Researcher: The target is an RNA-binding protein from the Terrabacteria group, possibly just one domain of it. Its sequence: MIKLEIDTPYITLQQALKLSGIIGSGGSAKAILQQNLVLVNDIPEQRRGRKLIPGDQVIVFDETLLIEKSNHEH
Researcher: The binder is a nanobody of 121 residues, counted straight along the chain. The starting design: EVQLVESGGGLVQAGGSLRLSCAASGRTSSIYAMGWFRQAPGKERTFVARILWDSGSTYYADSVKGRFTISRDNAKNTVYLQMNSLKPEDTAIYYCAATIRSSTGTLSLYWGQGTQVTVSS

A model of the two together, with the target as the first chain:
């Protein structure tokens, strides 16, 4: 389980995957999305621009990414 | 708190080069990853490049492979984007992003304010 805190209203699926390190240097994010290997709230998601809000859960391979709201904006 | 400050943007002719910098300040002892995204007018913000801080592992968008190089200076908490062979379609606001790992293992995402890159034909 990886928790990712954001202080914006949302982030996109591409941003979450690229900046959490779940998809390493050897994998293609495009291919993984097109093969329905990424689930957002238990539903396959192919759009790299899918907006994720606090409370959303992303599952890819054996990893779970949980989007959370940050209290540290200052 | 972490603050990201981009620099190096500007106006350049097609075929030219620019080097962007993004310095992280504040609680930066556990940078996990840094990267660059860009947003053209009327379009979504899209991925350009990222570097994992400890390993130095890089990953690039297909549209910039071979032209852009991401690098880091760990001592300065700074990430760089060397942009060569620039094209008009590279025109965008370029945003720096960073994830910082807390003592509990949670990643906190920070964004810079962006720097404009304009490539004239």
Researcher: How does this starting design sit on the target?

Modeller: First, a caution: the poses here, and every verdict on binding, are computed and not measured at the bench, so whether any of these designs really binds is unknown. In the model, the nanobody covers one edge strand of the target, the helix after it and the loops nearby. CDR3 does much of the work. The backbones of binder L107 and L109 hydrogen-bond with the backbone of the target strand, L107 to K3 and E5, L109 to E5. Their side chains pack on greasy target residues: L107 on I2 and L4 (and on S20), L109 on I6 and I11. Binder S108 hydrogen-bonds to target E5, and T106 packs beside it on K3 and E5. Binder T99 hydrogen-bonds to the backbone of target L19 and packs on it, with A97 close by. From CDR1, Y32 reaches target S20; from CDR2, R50 and Y59 meet K18. The framework joins in, with F37, F47 and W111 lying against the helix around Q14, Q15, K18 and L19, and E44 forming a salt bridge with R48.

Researcher: Take that as the reference. The first edit is L109Y in CDR3, a greasy side chain swapped for an aromatic one with a hydroxyl. Where does the variant land?

Modeller: Far below the reference, by prediction. L109 pairs with target E5 through its backbone and packs on I6 and I11. With Y109, the model can't settle on a pose it trusts, so there are no new contacts to read. A likely reason is that the added polar hydroxyl sits poorly among greasy neighbours. The reference stays as it was.

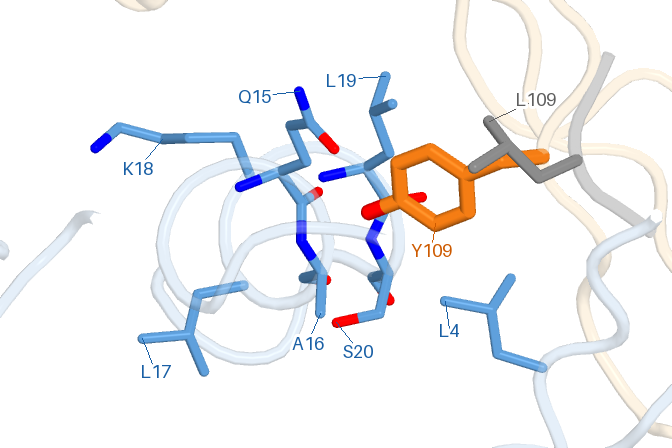
L109Y laid onto the earlier design's pose, with the old side chain in gray, the new one in orange and target residues L4, Q15, A16, L17, K18, L19 and S20 in blue. Dashes in these pictures mark polar contacts in a single prediction; the text counts only contacts that most of the models share.

Researcher: Next is Y32F in CDR1, which removes only a hydroxyl. Is it an upgrade for binding?

Modeller: Yes, a predicted upgrade, and the edit is carried forward. Y32 hydrogen-bonds to the backbone of target S20 and packs on that residue. F32 gives up the hydrogen bond but keeps the packing on S20 and extends it to G21. A hydrogen bond is lost and the variant still ranks higher, which the contacts alone don't explain. They do suggest that this particular bond isn't worth much.

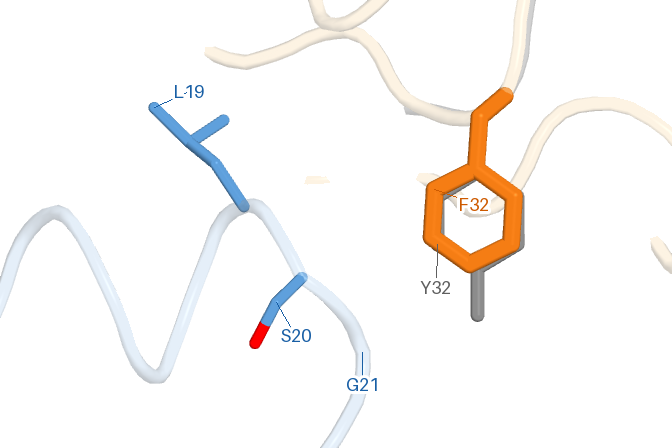
Y32F in close-up, with target residues L19, S20 and G21.

Researcher: So the reference now has F32. Evaluate Y110L, near the end of CDR3: better, worse or equivalent?

Modeller: Equivalent, as far as the predictions can tell. In the reference, Y110 only grazes target H72, and L110 has no lasting contact with the target at all. Swapping a side chain that does so little would be expected to change little. The edit isn't adopted.

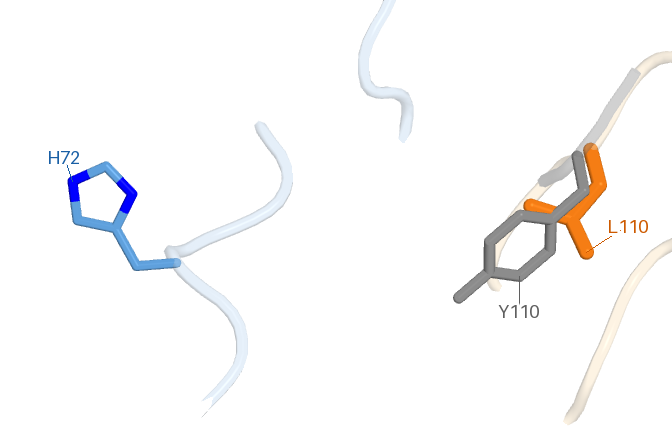
Y110L in close-up, with target residue H72.

Researcher: G35W puts the largest side chain in place of the smallest, in CDR1. Is the variant a stronger binder?

Modeller: No, it's predicted to be much weaker. G35 lies right by target L19 with only a fleeting touch, and with W35 the model loses its confident pose. The probable cause is size: a glycine this close to the interface leaves little space for a bulky ring system. The reference is unchanged.

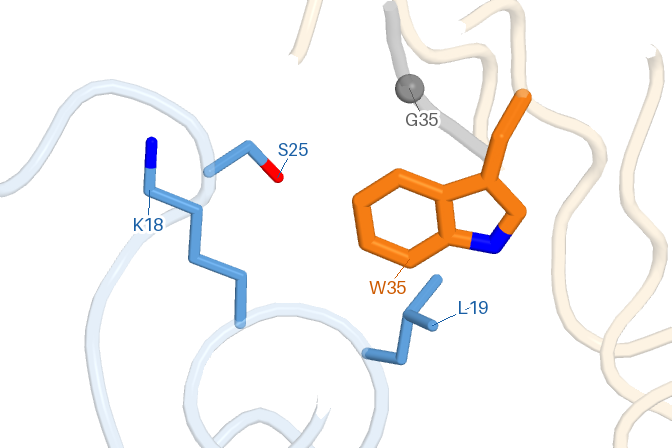
G35W in close-up, with target residues K18, L19 and S25.

Researcher: T99M, in CDR3, trades a small side chain with a hydroxyl for a longer, greasy one. Where does it land?

Modeller: Below the reference, by a plain margin in the predictions. T99 hydrogen-bonds to the backbone of target L19 and packs on the same residue. M99 packs more widely, on L4, L19 and S20, but can't replace the hydrogen bond. There are losses around it too: F32 no longer packs on G21, R50 loses a hydrogen bond to the backbone of I23, and L107 comes away from L4. The extra greasy contact apparently doesn't pay for the lost polar one. T99 stays.

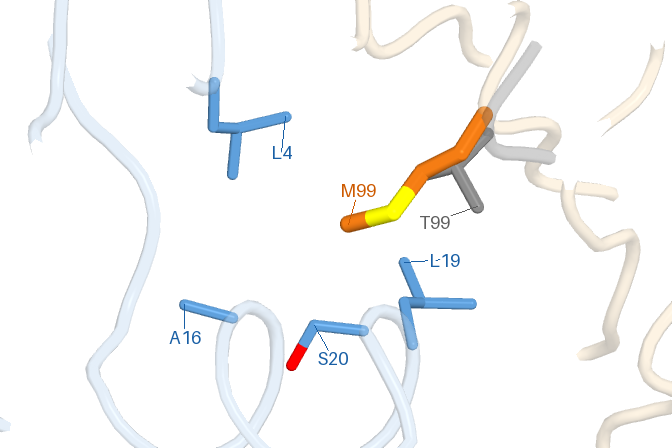
T99M in close-up, with target residues L4, A16, L19 and S20.

Researcher: Back to CDR1 with F32G, which strips the side chain away. Is that an upgrade?

Modeller: No, a sideways move in the predictions. F32 packs on target S20 and G21, while G32 makes no stable contact. Other parts of the binder shift a little: A33 now packs on L19 and Y59 on S28, while L107 loses its packing on I2. Those small gains may offset what the ring gave, though that is only a guess. F32 remains in the reference.

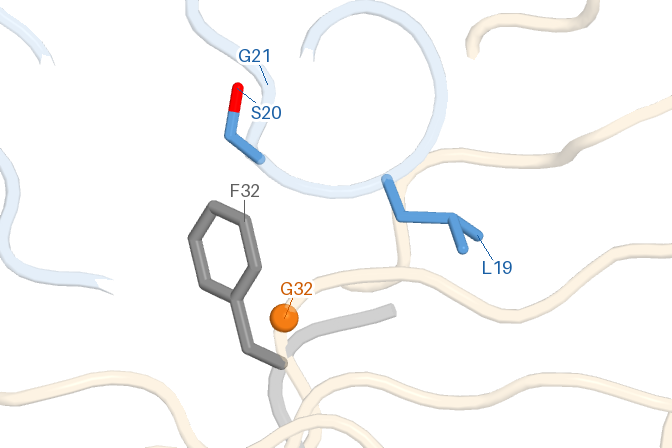
F32G in close-up, with target residues L19, S20 and G21.

Researcher: L109F returns to the CDR3 position where tyrosine was tried, this time with a ring and no hydroxyl. Better, worse or equivalent?

Modeller: A better binder, by prediction, and it becomes part of the reference. The backbone pairing with target E5 is kept. The side chain, which packed on I6 as leucine, now packs on L4, Q15 and L19, bridging the strand and the helix. A few neighbouring contacts go, namely A97 on L19 and L107 on L4. The likely gain is a larger greasy surface against greasy residues. L109Y, which differs from this edit by one hydroxyl, ranked far below its own reference, so a polar group seems to be the problem here, not the ring.

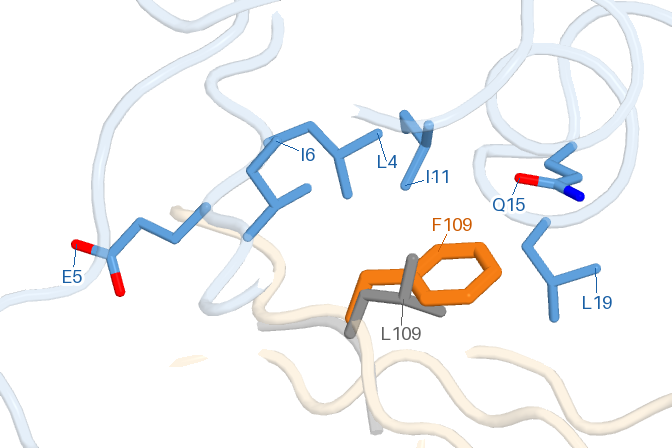
L109F in close-up, with target residues L4, E5, I6, I11, Q15 and L19.

Researcher: The reference now has F32 and F109. M34R brings a positive charge into CDR1. Is it a stronger binder?

Modeller: No, a weaker one, according to the predictions. M34 scarcely meets target L19, and R34 does no better. L107 picks up packing on L4, while Y59 loses its packing on G24. These contacts are nearly balanced, so they don't account for the drop. One possibility is that a charged side chain is poorly placed where a greasy one sat. M34 is kept.

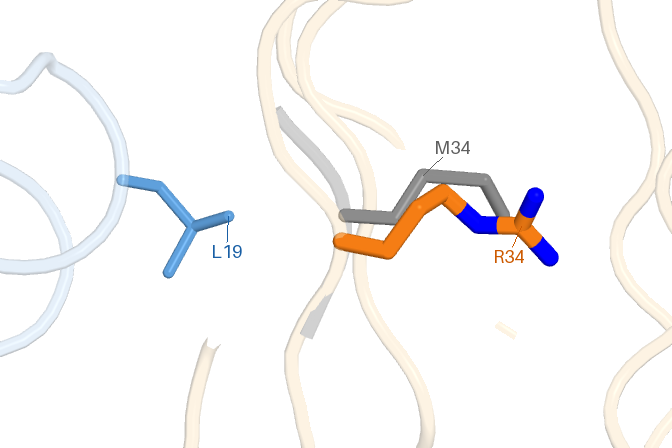
M34R in close-up, with target residue L19.

Researcher: T99Y keeps a hydroxyl at that CDR3 position but adds a large ring. Where does it land?

Modeller: Far below the reference, in the model's ranking. The whole binder takes up a different pose. T99 was bonded to the backbone of target L19; Y99 instead hydrogen-bonds to Q35 and to the backbone of I32, and packs on I32, Q35 and F61, away from the original site. So having a hydroxyl isn't enough. The side chain probably has to be small as well. T99 stays.

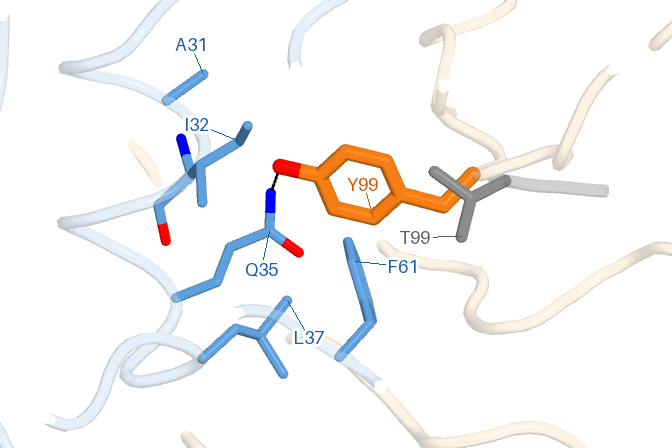
T99Y with the old binder laid onto the new pose, and target residues A31, I32, Q35, L37 and F61.

Researcher: L107F is a greasy-to-aromatic swap again, two positions before F109. Is it an upgrade?

Modeller: No, a steep downgrade by prediction. L107 packs on target I2 and S20, and its backbone hydrogen-bonds with those of K3 and E5. With F107, no pose holds up with any confidence. The ring may simply be too big for the space leucine fills. L107 stays, and what helped at 109 doesn't carry over to 107.

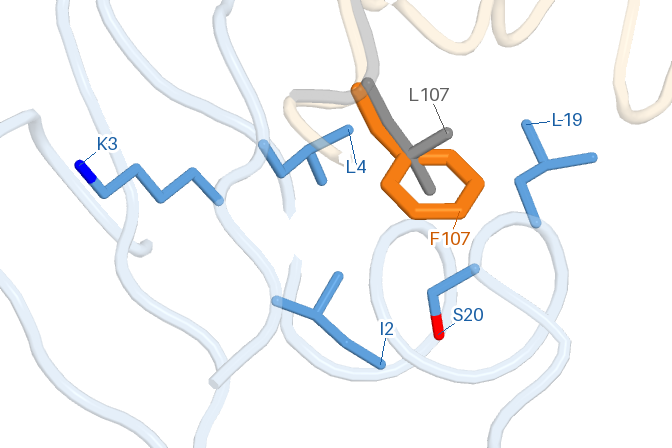
L107F in close-up, with target residues I2, K3, L4, L19 and S20.

Researcher: F32Q swaps the CDR1 ring for a polar side chain. Better, worse or equivalent?

Modeller: Equivalent, on the computed ranking. F32 packs on target S20 and G21; Q32 instead hydrogen-bonds to the backbone of S20. Nearby, L107 gains packing on L4 and Y59 loses it on G24. One kind of contact seems to stand in for another. With glycine also level at this position, it looks forgiving. The reference keeps F32.

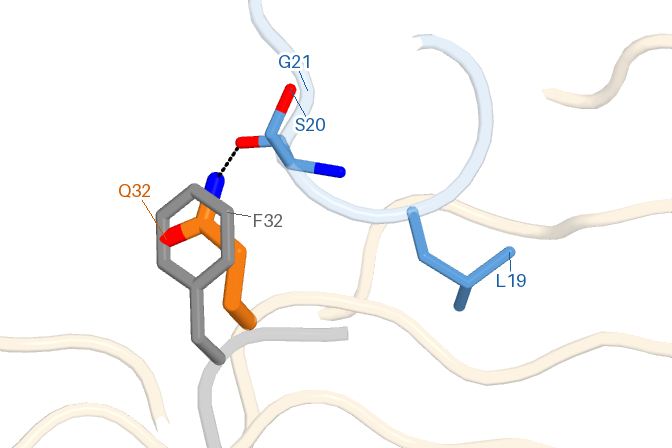
F32Q in close-up, with target residues L19, S20 and G21.

Researcher: R50N, in CDR2, removes a charge and shortens the side chain. Is the variant a stronger binder?

Modeller: No, it's predicted to be far weaker. That is surprising from the contacts, because R50 hydrogen-bonds to the backbone of target K18 and N50 does the same. The listed contacts don't explain the result. Arginine's greater length or its charge may matter in a way they don't capture. R50 stays.

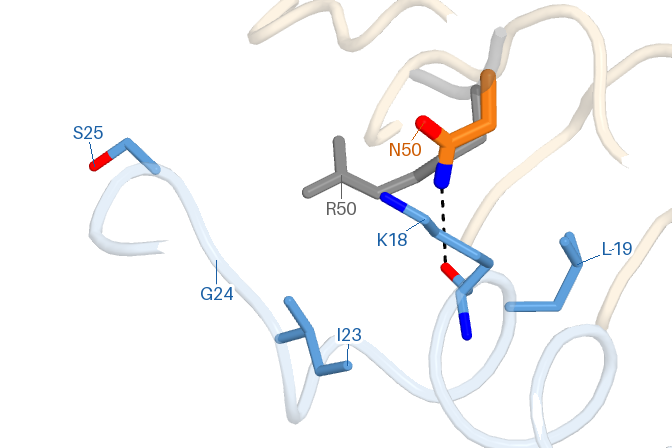
R50N in close-up, with target residues K18, L19, I23, G24 and S25.

Researcher: L52Y, also in CDR2, puts a large ring with a hydroxyl in place of leucine. Where does it land?

Modeller: Far below the reference, by prediction. L52 merely brushes target G21, so little direct contact is at stake, yet with Y52 the model has no pose it trusts. The extra bulk, the added polarity or both could be to blame, and a single variant can't separate them. L52 is kept.

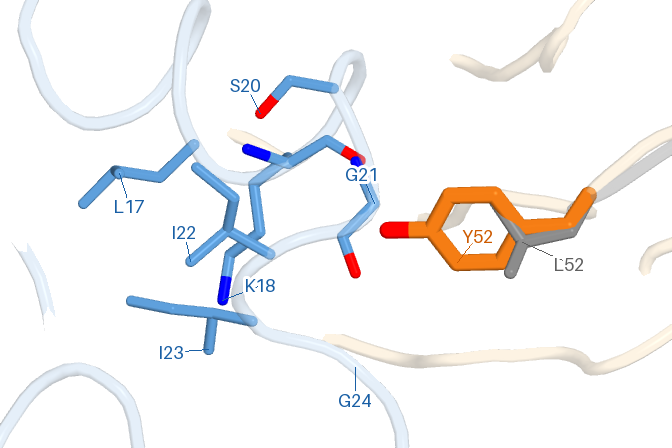
L52Y laid onto the earlier design's pose, with target residues L17, K18, S20, G21, I22, I23 and G24.

Researcher: T99M was tried before F109 came in. Against the present reference, is it an upgrade?

Modeller: No, a downgrade, and a larger predicted one than before. M99 again spreads out, packing on target L4, A16, L19 and S20, and again lacks T99's hydrogen bond to the backbone of L19. R50 gains packing on L19, but F32 loses G21, F37 loses L19 and L107 loses S20. F109 already occupies L4 and L19, so the longer side chain may be crowding it. T99 stays.

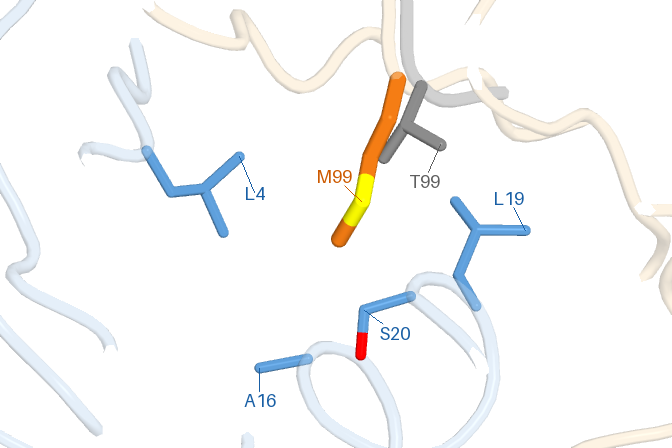
T99M in the F109 background, with target residues L4, A16, L19 and S20.

Researcher: Y59S replaces a large CDR2 ring with a very small polar side chain. Better, worse or equivalent?

Modeller: A better binder, the predictions say, so the edit is carried forward. In the reference, Y59 packs on target K18 and G24. S59 gives up that packing and hydrogen-bonds to K18 instead. A small polar side chain may simply suit the charged lysine better than a broad ring does, though this is the only edit tried here.

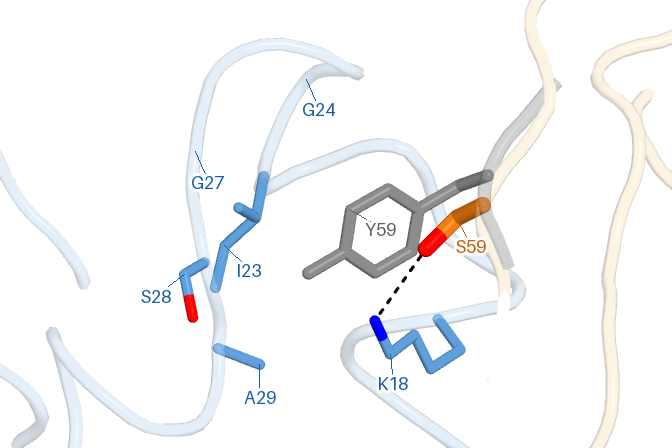
Y59S in close-up, with target residues K18, I23, G24, G27, S28 and A29.

Researcher: The reference is now F32, S59 and F109. A97L enlarges a small greasy residue in CDR3. Is it a stronger binder?

Modeller: No, a much weaker one in the predictions. A97 sits close to target L19 and touches it only lightly. L97 leaves the model without a dependable pose. Both side chains are greasy, so the added size is the likelier culprit. A97 remains.

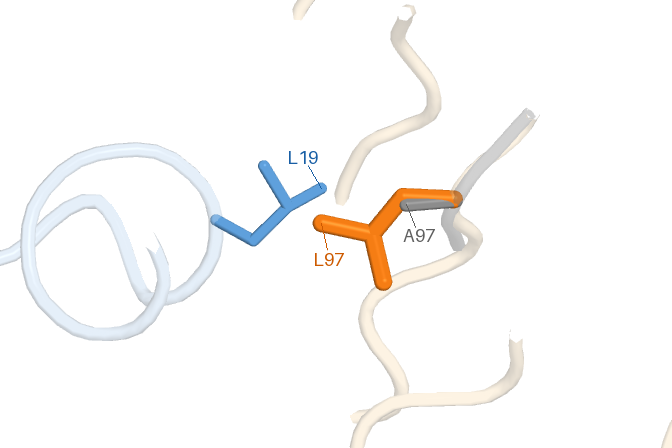
A97L laid onto the earlier design's pose, with target residue L19.

Researcher: T99V is close to threonine in size but has no hydroxyl. Where does it land?

Modeller: Far below the reference, as modelled. V99 still packs on target L19, but the hydrogen bond to that residue's backbone is gone. Elsewhere, L107 gains L4 and F109 gains I11, while F32 loses G21, R50 loses its packing on K18 and Y110 loses H72. Since valine nearly matches threonine's size, this is the cleanest hint that the hydroxyl itself matters. T99 stays.

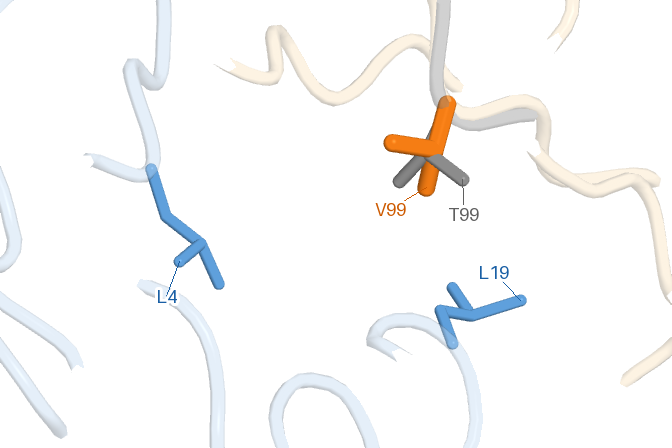
T99V in close-up, with target residues L4 and L19.

Researcher: F109Q swaps the CDR3 ring for a polar side chain. Is it an upgrade?

Modeller: No, a severe downgrade by prediction. F109 packs on target L4, Q15 and L19 while its backbone pairs with E5. With Q109, the model finds no pose worth trusting. A polar side chain probably fares badly in this mostly greasy spot, which agrees with the result for tyrosine. F109 is kept.

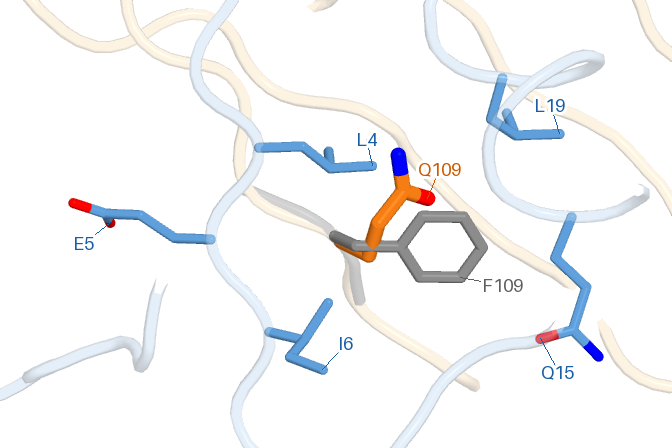
F109Q laid onto the earlier design's pose, with target residues L4, E5, I6, Q15 and L19.

Researcher: G35D puts a negative charge where the CDR1 glycine sits. Better, worse or equivalent?

Modeller: A far worse binder, according to the predictions. G35 just touches target L19, and D35 leaves no trustworthy pose. Tryptophan failed here too, so the shared explanation is that there's little room for a side chain, with aspartate's charge perhaps adding to the trouble. G35 stays.

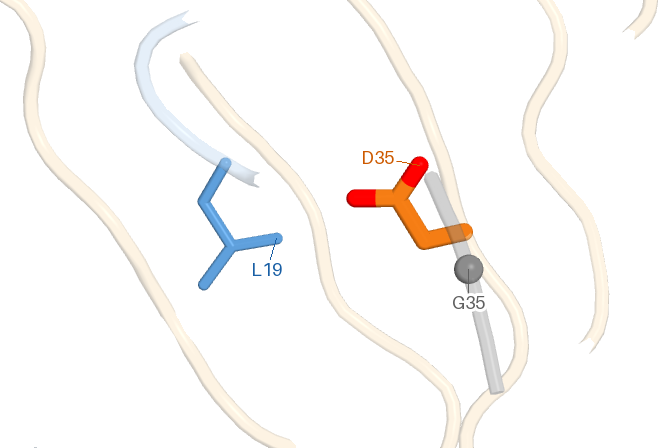
G35D in close-up, with target residue L19.

Researcher: Where does that leave the best design?

Modeller: It is the start plus Y32F + L109F + Y59S, predicted to rank far above the starting design, with a confident modelled interface. The CDR3 pairing with the target strand is intact, and T99 and R50 keep their hydrogen bonds to the backbones of L19 and K18. The final model also shows binder S57 hydrogen-bonding to target S25, and E1 and Y110 packing on H72. The original salt bridge from E44 to R48 is no longer among its contacts.

Modeller: The final sequence: EVQLVESGGGLVQAGGSLRLSCAASGRTSSIFAMGWFRQAPGKERTFVARILWDSGSTSYADSVKGRFTISRDNAKNTVYLQMNSLKPEDTAIYYCAATIRSSTGTLSFYWGQGTQVTVSS

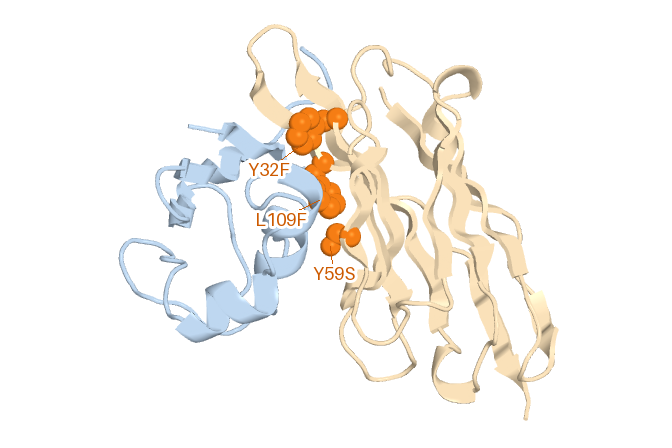
The whole final complex, with the target in pale blue, the binder in pale orange and the side chains that differ from the start as orange spheres.

Researcher: What does this target want from a binder?

Modeller: The predictions favor a CDR3 that pairs with the target strand at K3 and E5 and fills the greasy groove between that strand and the helix. Position 109 wants a large, purely greasy side chain: phenylalanine beats leucine, while tyrosine and glutamine both fall far behind. Position 107 favors leucine over phenylalanine, so more ring isn't always better. Position 99 wants threonine, small and with a hydroxyl to hold the backbone of L19. Methionine and valine lack the hydroxyl, tyrosine is too large, and all of them lose.

Close to L19, space looks scarce. The predictions favor keeping glycine at 35 and alanine at 97, and avoiding bulk there. They also favor methionine over arginine at 34 and leucine over tyrosine at 52. Arginine at 50 is worth keeping, although the contacts don't show why asparagine does so much worse. At 59, beside K18, a small polar serine is preferred to tyrosine.

Position 32 is more tolerant: phenylalanine improves on tyrosine, but glycine and glutamine rank level with phenylalanine. Position 110, out by H72, also accepts change. Framework residues F37, F47 and W111 line the helix in the model, but no edit tests them, so their importance is an assumption. The broad lesson is to match each spot's size and polarity before adding contacts, since the variants that gained packing at 99 still ranked lower.